# Changing an antibody Fv against an ATP synthase delta/epsilon domain protein

The target was ATP synthase F1 complex delta/epsilon subunit N-terminal domain-containing protein.

Target sequence: MNSFHLTVSSPDGNLFSGDATFLSLRGVEGDLAIMAGHIPFVTAVADGDCTIELPDGTVRGAHLSDGLLTVADKGVTLLSGSFKFDE

Starting heavy (HC) and light (LC) chains, each numbered sequentially: VH: EVQLVQSGAEVKKPGSSVKVSCKASGGTFIFAIDSWVRQAPGQGLEWMGAIIPFVELTNYAQKFQGRVTITADESTSTAYMELSSLRSEDTAVYYCARLDFLRKRFNYWGQGTLVTVSS VL: NFMLTQPHSVSESPGKTVTISCTRSSGKFGAKLLQWYQQRPGSAPTTVIYESDKRPSGVPDRFSGSIDSSSNSASLTISGLKTEDEADYYCQSWDLGNLAMVFGGGTKLTVL

Predicted starting complex, target first:
């Protein structure tokens, strides 16, 4: 499975920046899954769980209550002031 | 408060280009959507396109695709809209608007820039 | 993709109440994405309602907004009308997938 670059940014700085193979979260219109090659797209993110899979098979869980997700050719950016990794 | 100040009015000939600037001051939000909207005399508001400067993501209304370019310079807090191949139908007031997506979803508006296209 | 439809004009007397409708052609309004603008002649639009029912600082409490899910419409209500309320009013929402502002056609309010 190919990777994409993922950045999770808050007003205070980046909370994650690196390659990922999978991102799931709750959009305002329903659950979303992002993988490499996903079409360009922007959506608001609703309260819910977030899962990030890394190229080495590591799975990280997180939660956020609000945000903006952008998917572009140069990468995926999740903008949120409420994002927290579960650990 | 956020203020958006646009460049001054311009008179252009058909076939030329215009570039309007929009400088933001005040406020501290960093995740903005900068939009460009025009209004021809006696007409409503017409969306032209937008940019998310932080990720440099742009999109344009189909009507303006190929003629409009929207850019941003974060170091000067300035957005730009360039419209090429101007026609008399492009005579309008051009507005920039900024939304802070992560805080209040409330657009601030620039004062408007009149662009007149005449021979 | 969706359209917002407003009445072309409304009129009412000072002291009375007017409601301006905004009907969405498809899909549901996102309450956090709906705004109303006032535009006086020769001036830029200014926000009078954001997030469907919230007033910015400085906007009188006689301005209110609501969404009716059953008719898929939004409303701007102005009570205690004053002659200074005479302006064009636009509803606006977002097609965020396309980064697009979507405007209603505008409603001219005349205060007689």
């Amino acid at each position: 499975m190919n990777s994409f670059h993922l950045t999770v940014s808050s007003p205070d700085g980046n909370l994650f920046s690196g390659d990922a193979t999978f991102l799931s979260l709750r959009g305002v219109e329903g659950d979303l899954a992002i993988m490499a090659g996903h079409i360009p797209f922007v959506t608001a993110v609703a309260d819910g769980d977030c899962t990030i899979e890394l190229p080495d098979g590591t799975v990280r869980g997180a939660h956020l209550s609000d945000g903006l997700l952008t998917v572009a050719d140069k990468g995926v950016t999740l903008l949120s002031g409420s994002f927290k990794f579960d650990e | 408060e956020v203020q958006l100040v646009q460049s001054g009015a311009e008179v252009k000939k058909p076939g030329s280009s215009v570039k309007v600037s929009c400088k933001a001051s005040g406020g501290t939000f960093i995740f903005a959507i900068d939009s460009w909207v025009r209004q021809a005399p006696g007409q409503g508001l017409e969306w032209m396109g937008a940019i998310i400067p932080f990720v440099e993501l742009t999109n344009y209304a189909q009507k303006f695709q190929g003629r409009v370019t929207i850019t941003a310079d974060e170091s000067t807090s300035t957005a730009y809209m360039e419209l090429s191949s101007l026609r008399s139908e492009d005579t309008a007031v051009y507005y920039c608007a900024r939304l802070d997506f992560l805080r209040k979803r409330f657009n601030y508006w620039g004062q408007g820039t009149l662009v007149t296209v005449s021979s | 993709n969706f359209m917002l439809t407003q009445p072309h004009s409304v009129s009412e007397s000072p002291g009375k109440t007017v409601t301006i409708s905004c009907t969405r052609s498809s899909g549901k309004f996102g309450a956090k994405l709906l705004q109303w603008y006032q535009q006086r002649p020769g001036s830029a639009p200014t926000t009078v309602i954001y997030e469907s029912d919230k007033r910015p600082s400085g906007v009188p409490d006689r301005f209110s907004g609501s969404i009716d899910s059953s008719s898929n419409s939004a409303s701007l209500t102005i009570s205690g009308l004053k002659t200074e309320d005479e302006a064009d009013y636009y509803c606006q929402s977002w097609d965020l997938g396309n980064l697009a502002m979507v405007f209603g056609g505008g409603t001219k309010l005349t205060v007689l």

All structures and outcomes here were computed from models of the interface, not measured.

## Mutant 1

For HC I52M, F54Y and V55T, the call on predicted binding was flat, so the start remained the parent. HC Met52 settled onto target Leu68 and Thr70, but HC Thr55 loosened from target Thr70 and Thr77, and HC Tyr54 traded target Ser9 and Leu79 for Lys74. Gains and losses in CDR-H2 may have cancelled.

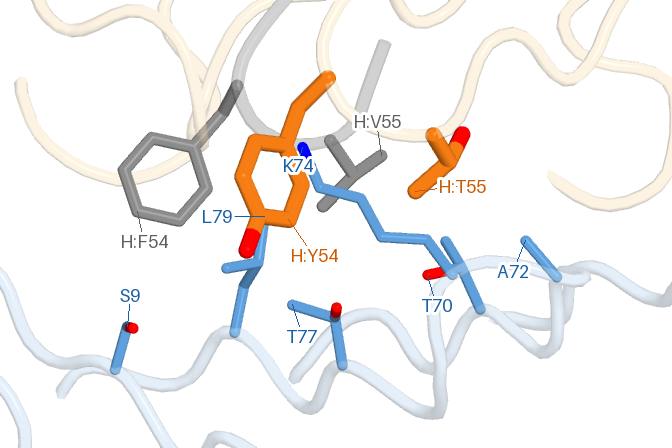
HC F54Y and V55T (old side chains gray, new orange) near target Ser9, Lys74 and Thr77 (blue). Throughout, dashed lines are the polar contacts of just the one model drawn; the description keeps to bonds found in a majority of the models.

## Mutant 2

With the parent as the baseline, HC F101Y and R105Y with LC G97F lowered predicted affinity. In CDR-H3, HC Tyr101 kept target Leu68 but lost Ala44 and Gly67, and HC Tyr105 gave up the salt bridge to target Asp66. New hydrogen bonds to the target backbone apparently did not compensate.

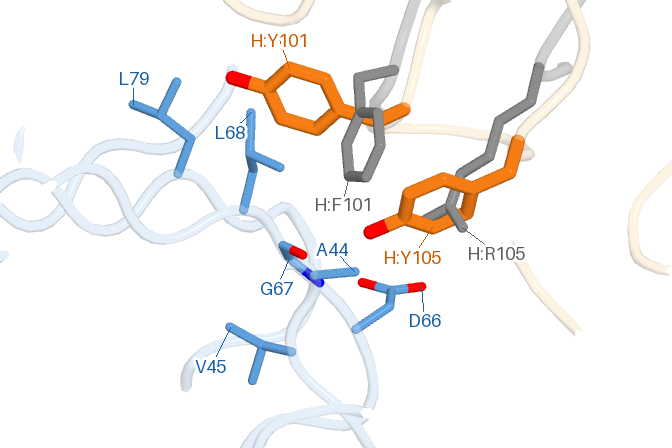
HC F101Y and R105Y near target Ala44, Asp66 and Leu68.

## Mutant 3

Predicted affinity after HC D34F, D100P and L102I was sharply reduced. HC Ile102 moved from target Gly67 and Leu79 to Pro11, Ser80 and Gly81. Neither replaced aspartate had steadily touched the target, so any harm from replacing them was probably indirect, perhaps through loop shape.

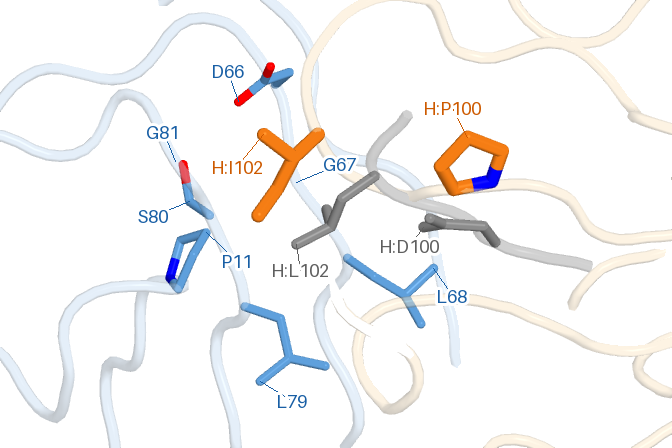
HC L102I and D100P near target Pro11, Gly67 and Ser80.

## Mutant 4

For HC F31G, V55T and L57F, modelled binding came out level. Removing the HC Phe31 ring cost CDR-H1 its packing on target Ser9, Ser10, Pro11 and Leu79. HC Phe57 meanwhile reached target Pro40, Phe41 and Thr70, possibly offsetting that loss.

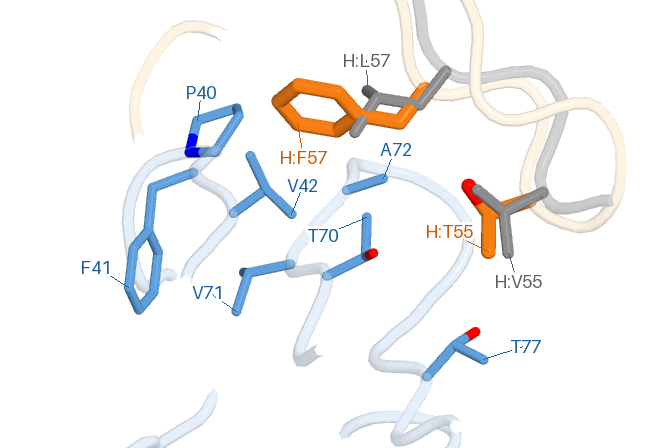
HC L57F and V55T near target Pro40, Phe41 and Thr70.

## Mutant 5

Relative to the parent, HC F101A with LC L96V greatly lowered predicted affinity. HC Ala101 kept target Leu68 but lost Ala44 and Gly67, and HC Arg105 lost its salt bridge. LC position 96 only grazed the target either way, making the missing ring the likelier cause.

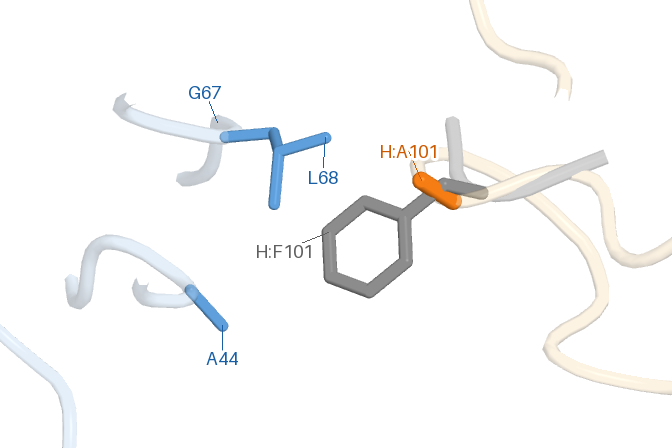
HC F101A near target Ala44, Gly67 and Leu68.

## Mutant 6

Computed affinity after HC L102I and F106K with LC K32E was improved, and this became the parent. HC Ile102 lay against target Asp66 and Gly67, HC Thr28 gained target Pro11, and LC Leu96 closed onto target Val42 and Thr43. HC Lys106 made no steady contact. Both salt bridges to target Asp66, from LC Lys32 and HC Arg105, disappeared, suggesting they were dispensable.

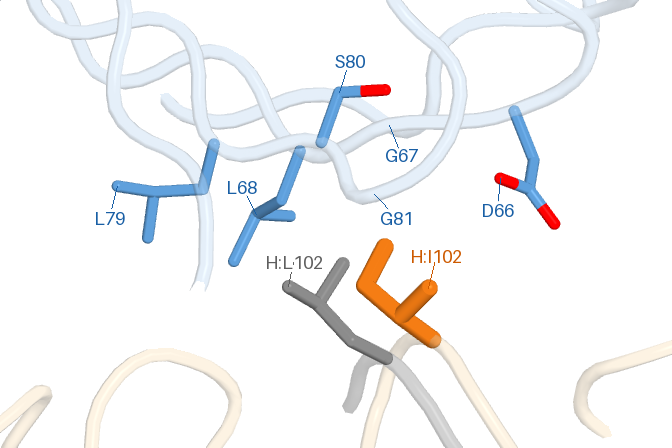
HC L102I near target Asp66, Gly67 and Leu79.

## Mutant 7

For HC I30L and N107T with LC G97P, predicted binding was down. HC Ile30 had covered target Ser9, Ser10 and Pro11, whereas leucine merely brushed Leu79. HC Thr28 and Phe54 also lost contacts in that patch, a plausible source of the decline.

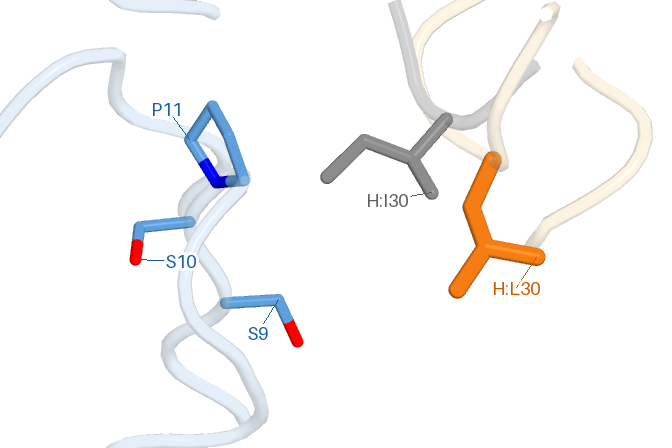
HC I30L near target Ser9, Ser10 and Pro11.

## Mutant 8

Against the parent, HC F31L and V55T with LC E32Y lowered expected affinity steeply. HC Leu31 retained target Leu79 and Ser80 but missed Pro11, and proline generally stacks well against aromatic rings. LC Tyr32 gained packing on target Val28, while HC Ile102 slipped off target Gly67.

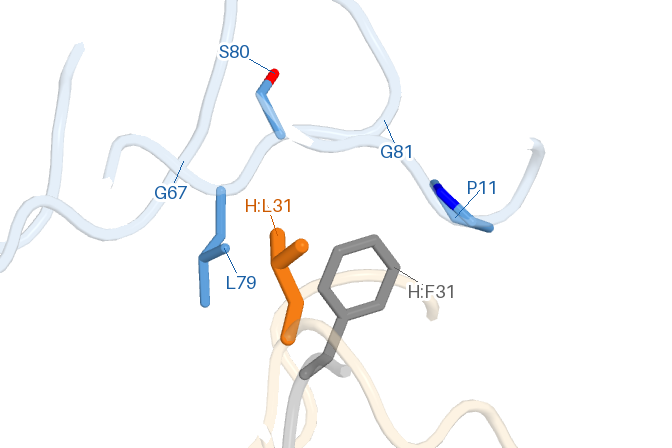
HC F31L near target Pro11, Leu79 and Ser80.

## Mutant 9

Modelled affinity after HC T28W, I52L and F54Q was much reduced. HC Trp28 left target Pro11, HC Gln54 lost target Ser9, and HC Leu52 exchanged target Val42 for Leu68. CDR-H3 also lost packing on target Gly67, so the damage may have been spread over several loops.

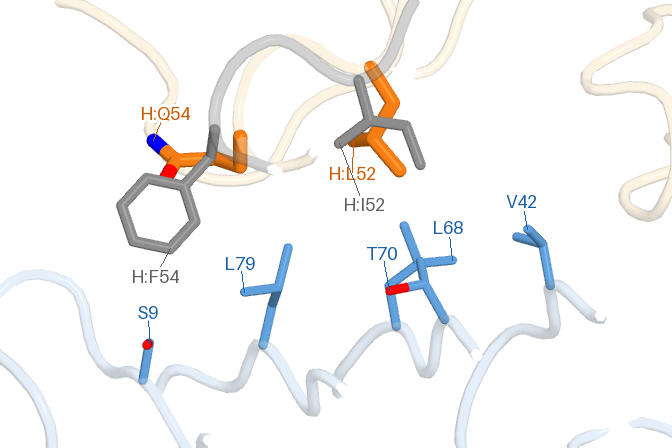
HC I52L and F54Q near target Ser9, Val42 and Leu68.

## Mutant 10

For HC F31N with LC G97R, the call was weaker predicted binding. LC Arg97 formed a salt bridge to target Glu29, but the binder shifted, and HC positions 28, 30 and 31 all lost target Pro11. A small polar amide seemed a poor substitute for the ring.

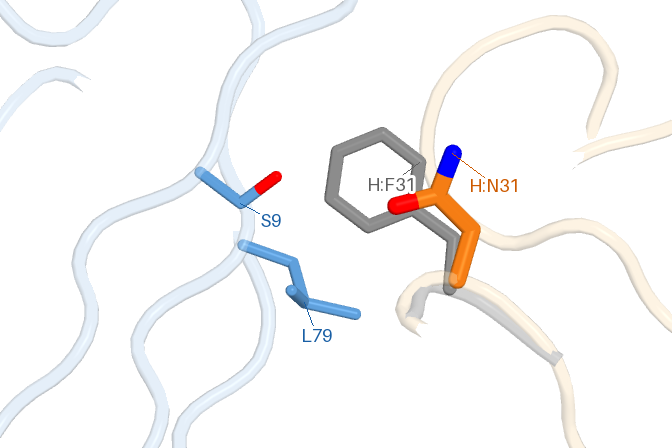
HC F31N near target Ser9 and Leu79, with the old binder overlaid on the new pose.

## Mutant 11

Compared with the parent, HC R103K with LC G97P raised predicted affinity, and both were kept. The contacts did not explain it: HC position 103 still had no steady partner, and LC Pro97 skimmed target Phe41 and Val42 as glycine had. Proline may have stiffened CDR-L3, although it also appeared in the unsuccessful mutant 7.

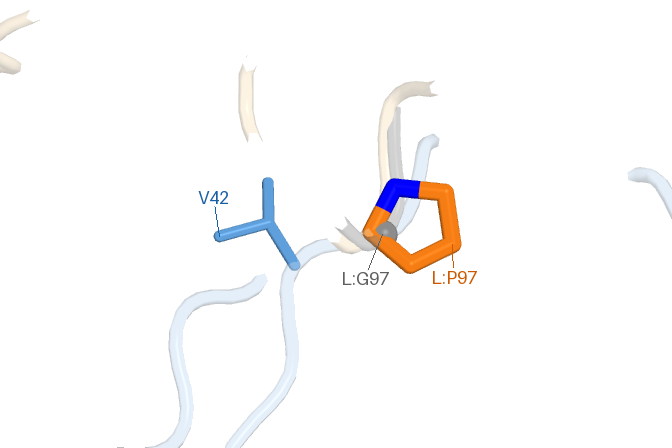
LC G97P near target Val42.

## Mutant 12

Predicted affinity after HC F31R and F101S was severely reduced. The rings had covered target Pro11, Leu79 and Ser80, and Ala44 and Leu68, respectively. The mutant could not be placed reliably, so its contacts were unknown, but polar replacements probably suited this largely nonpolar surface badly.

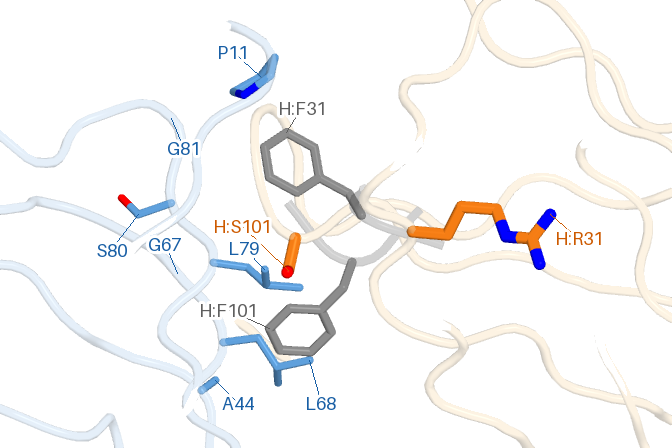
HC F31R and F101S with target Pro11, Leu68 and Leu79.

## Mutant 13

For HC T28L, A32S and L99W, computed binding was up, giving a new parent. HC Trp99 only grazed target Ala44, and the other two new residues had no steady contact. The benefit may have come through neighbours, since HC Phe31 regained target Ser9 and Ser10, and HC Ile33 reached target Leu68.

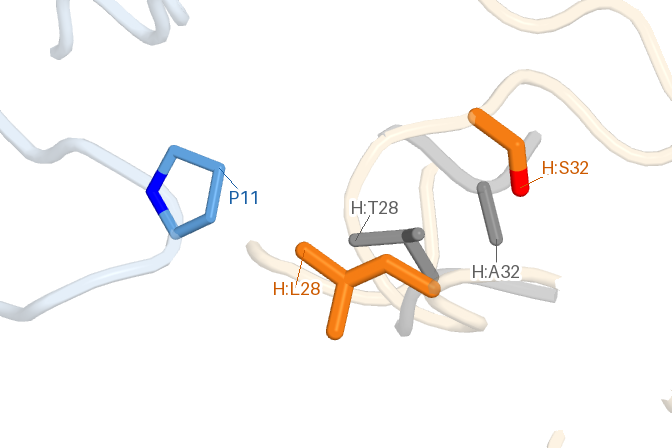
HC T28L and A32S near target Pro11.

## Mutant 14

From that baseline, HC F31N and I52A with LC L99Q greatly lowered modelled affinity. HC Asn31 hardly reached target Pro11 and Leu79, HC Ala52 lost target Leu68, and LC Gln99 loosened from target Val42. Each change removed hydrophobic packing, so any could have contributed.

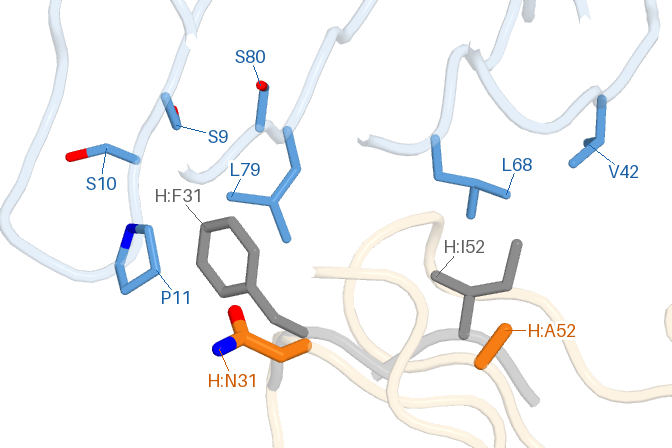
HC F31N and I52A near target Pro11, Leu68 and Leu79.

## Mutant 15

Expected affinity after HC F31W and I102Y was far lower. HC Trp31 kept the old ring's contacts and added target Ser80, while HC Tyr102 lost target Asp66 and Ser80. CDR-H3's backbone hydrogen bonds to target Asp66 and Gly67 broke, suggesting that the extra bulk displaced the loop.

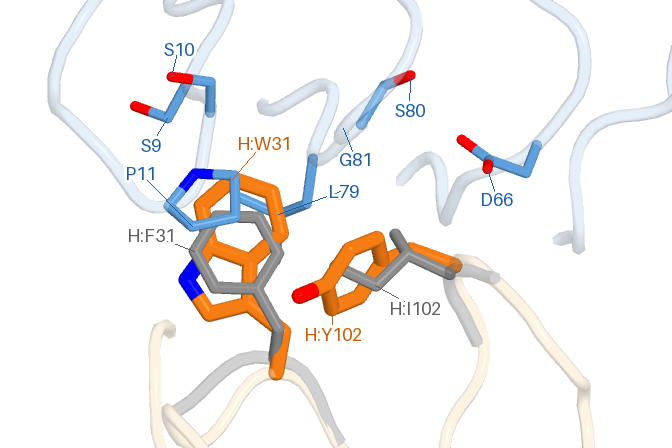
HC F31W and I102Y near target Pro11, Asp66 and Ser80.

## Mutant 16

For HC I30L and F54Y with LC G30V, predicted binding was up, and all three were kept. HC Tyr54 preserved the ring's packing on target Ser9 and Leu79, added Thr77, and hydrogen-bonded to Ser9 and Asn14. LC Val30 reached target Val28 and Glu29, where glycine had made no steady contact, while HC Leu30 only brushed target Leu79. Both HC changes had appeared in earlier mutants that brought no gain, so the new context or LC Val30 may have mattered.

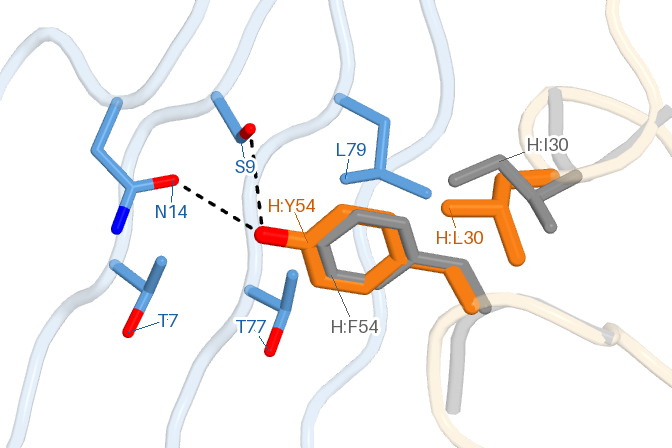
HC F54Y and I30L near target Ser9, Asn14 and Leu79.

## What the predictions favored

Mutant 16 was the best design, also carrying the changes from mutants 6, 11 and 13. Its interface was confidently modelled, and its predicted binding was far better than the start's.

Final sequences: VH: EVQLVQSGAEVKKPGSSVKVSCKASGGLFLFSIDSWVRQAPGQGLEWMGAIIPYVELTNYAQKFQGRVTITADESTSTAYMELSSLRSEDTAVYYCARWDFIKKRKNYWGQGTLVTVSS VL: NFMLTQPHSVSESPGKTVTISCTRSSGKFVAELLQWYQQRPGSAPTTVIYESDKRPSGVPDRFSGSIDSSSNSASLTISGLKTEDEADYYCQSWDLPNLAMVFGGGTKLTVL

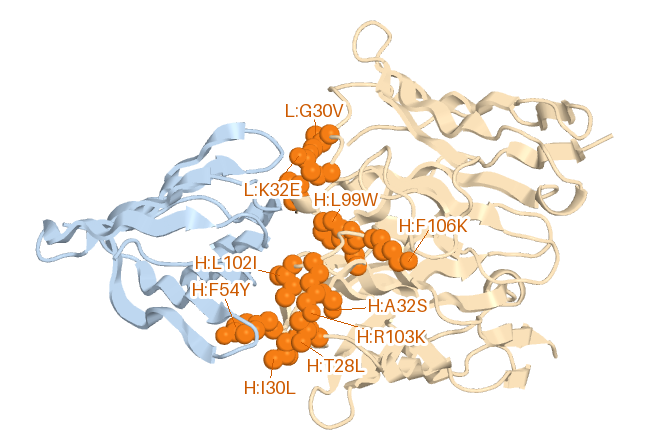
The final complex, with target pale blue, binder pale orange and side chains differing from the start as orange spheres.

The predictions favored close hydrophobic cover of target Pro11, Leu68 and Leu79, centred on phenylalanines at HC 31 and 101. Aliphatic residues surrounded them: HC Ile33 and Ile52 on target Leu68, HC Ile102 on target Pro11, Ser80 and Gly81, LC Leu96 and Leu99 on target Val42, and LC Val30 on target Val28. Hydrogen bonds completed the fit, from HC Tyr54 to target Ser9 and Asn14, and from CDR-H3 to the target backbone at Val45 and Gly67. The starting salt bridges appeared expendable.

The predictions argued against small or polar residues at HC 31 and 101, although HC Gly31 was tolerated when new packing appeared elsewhere. They also disfavored enlarging HC 31 and 102 together. Because every mutant combined changes, these preferences for individual positions remained inferences.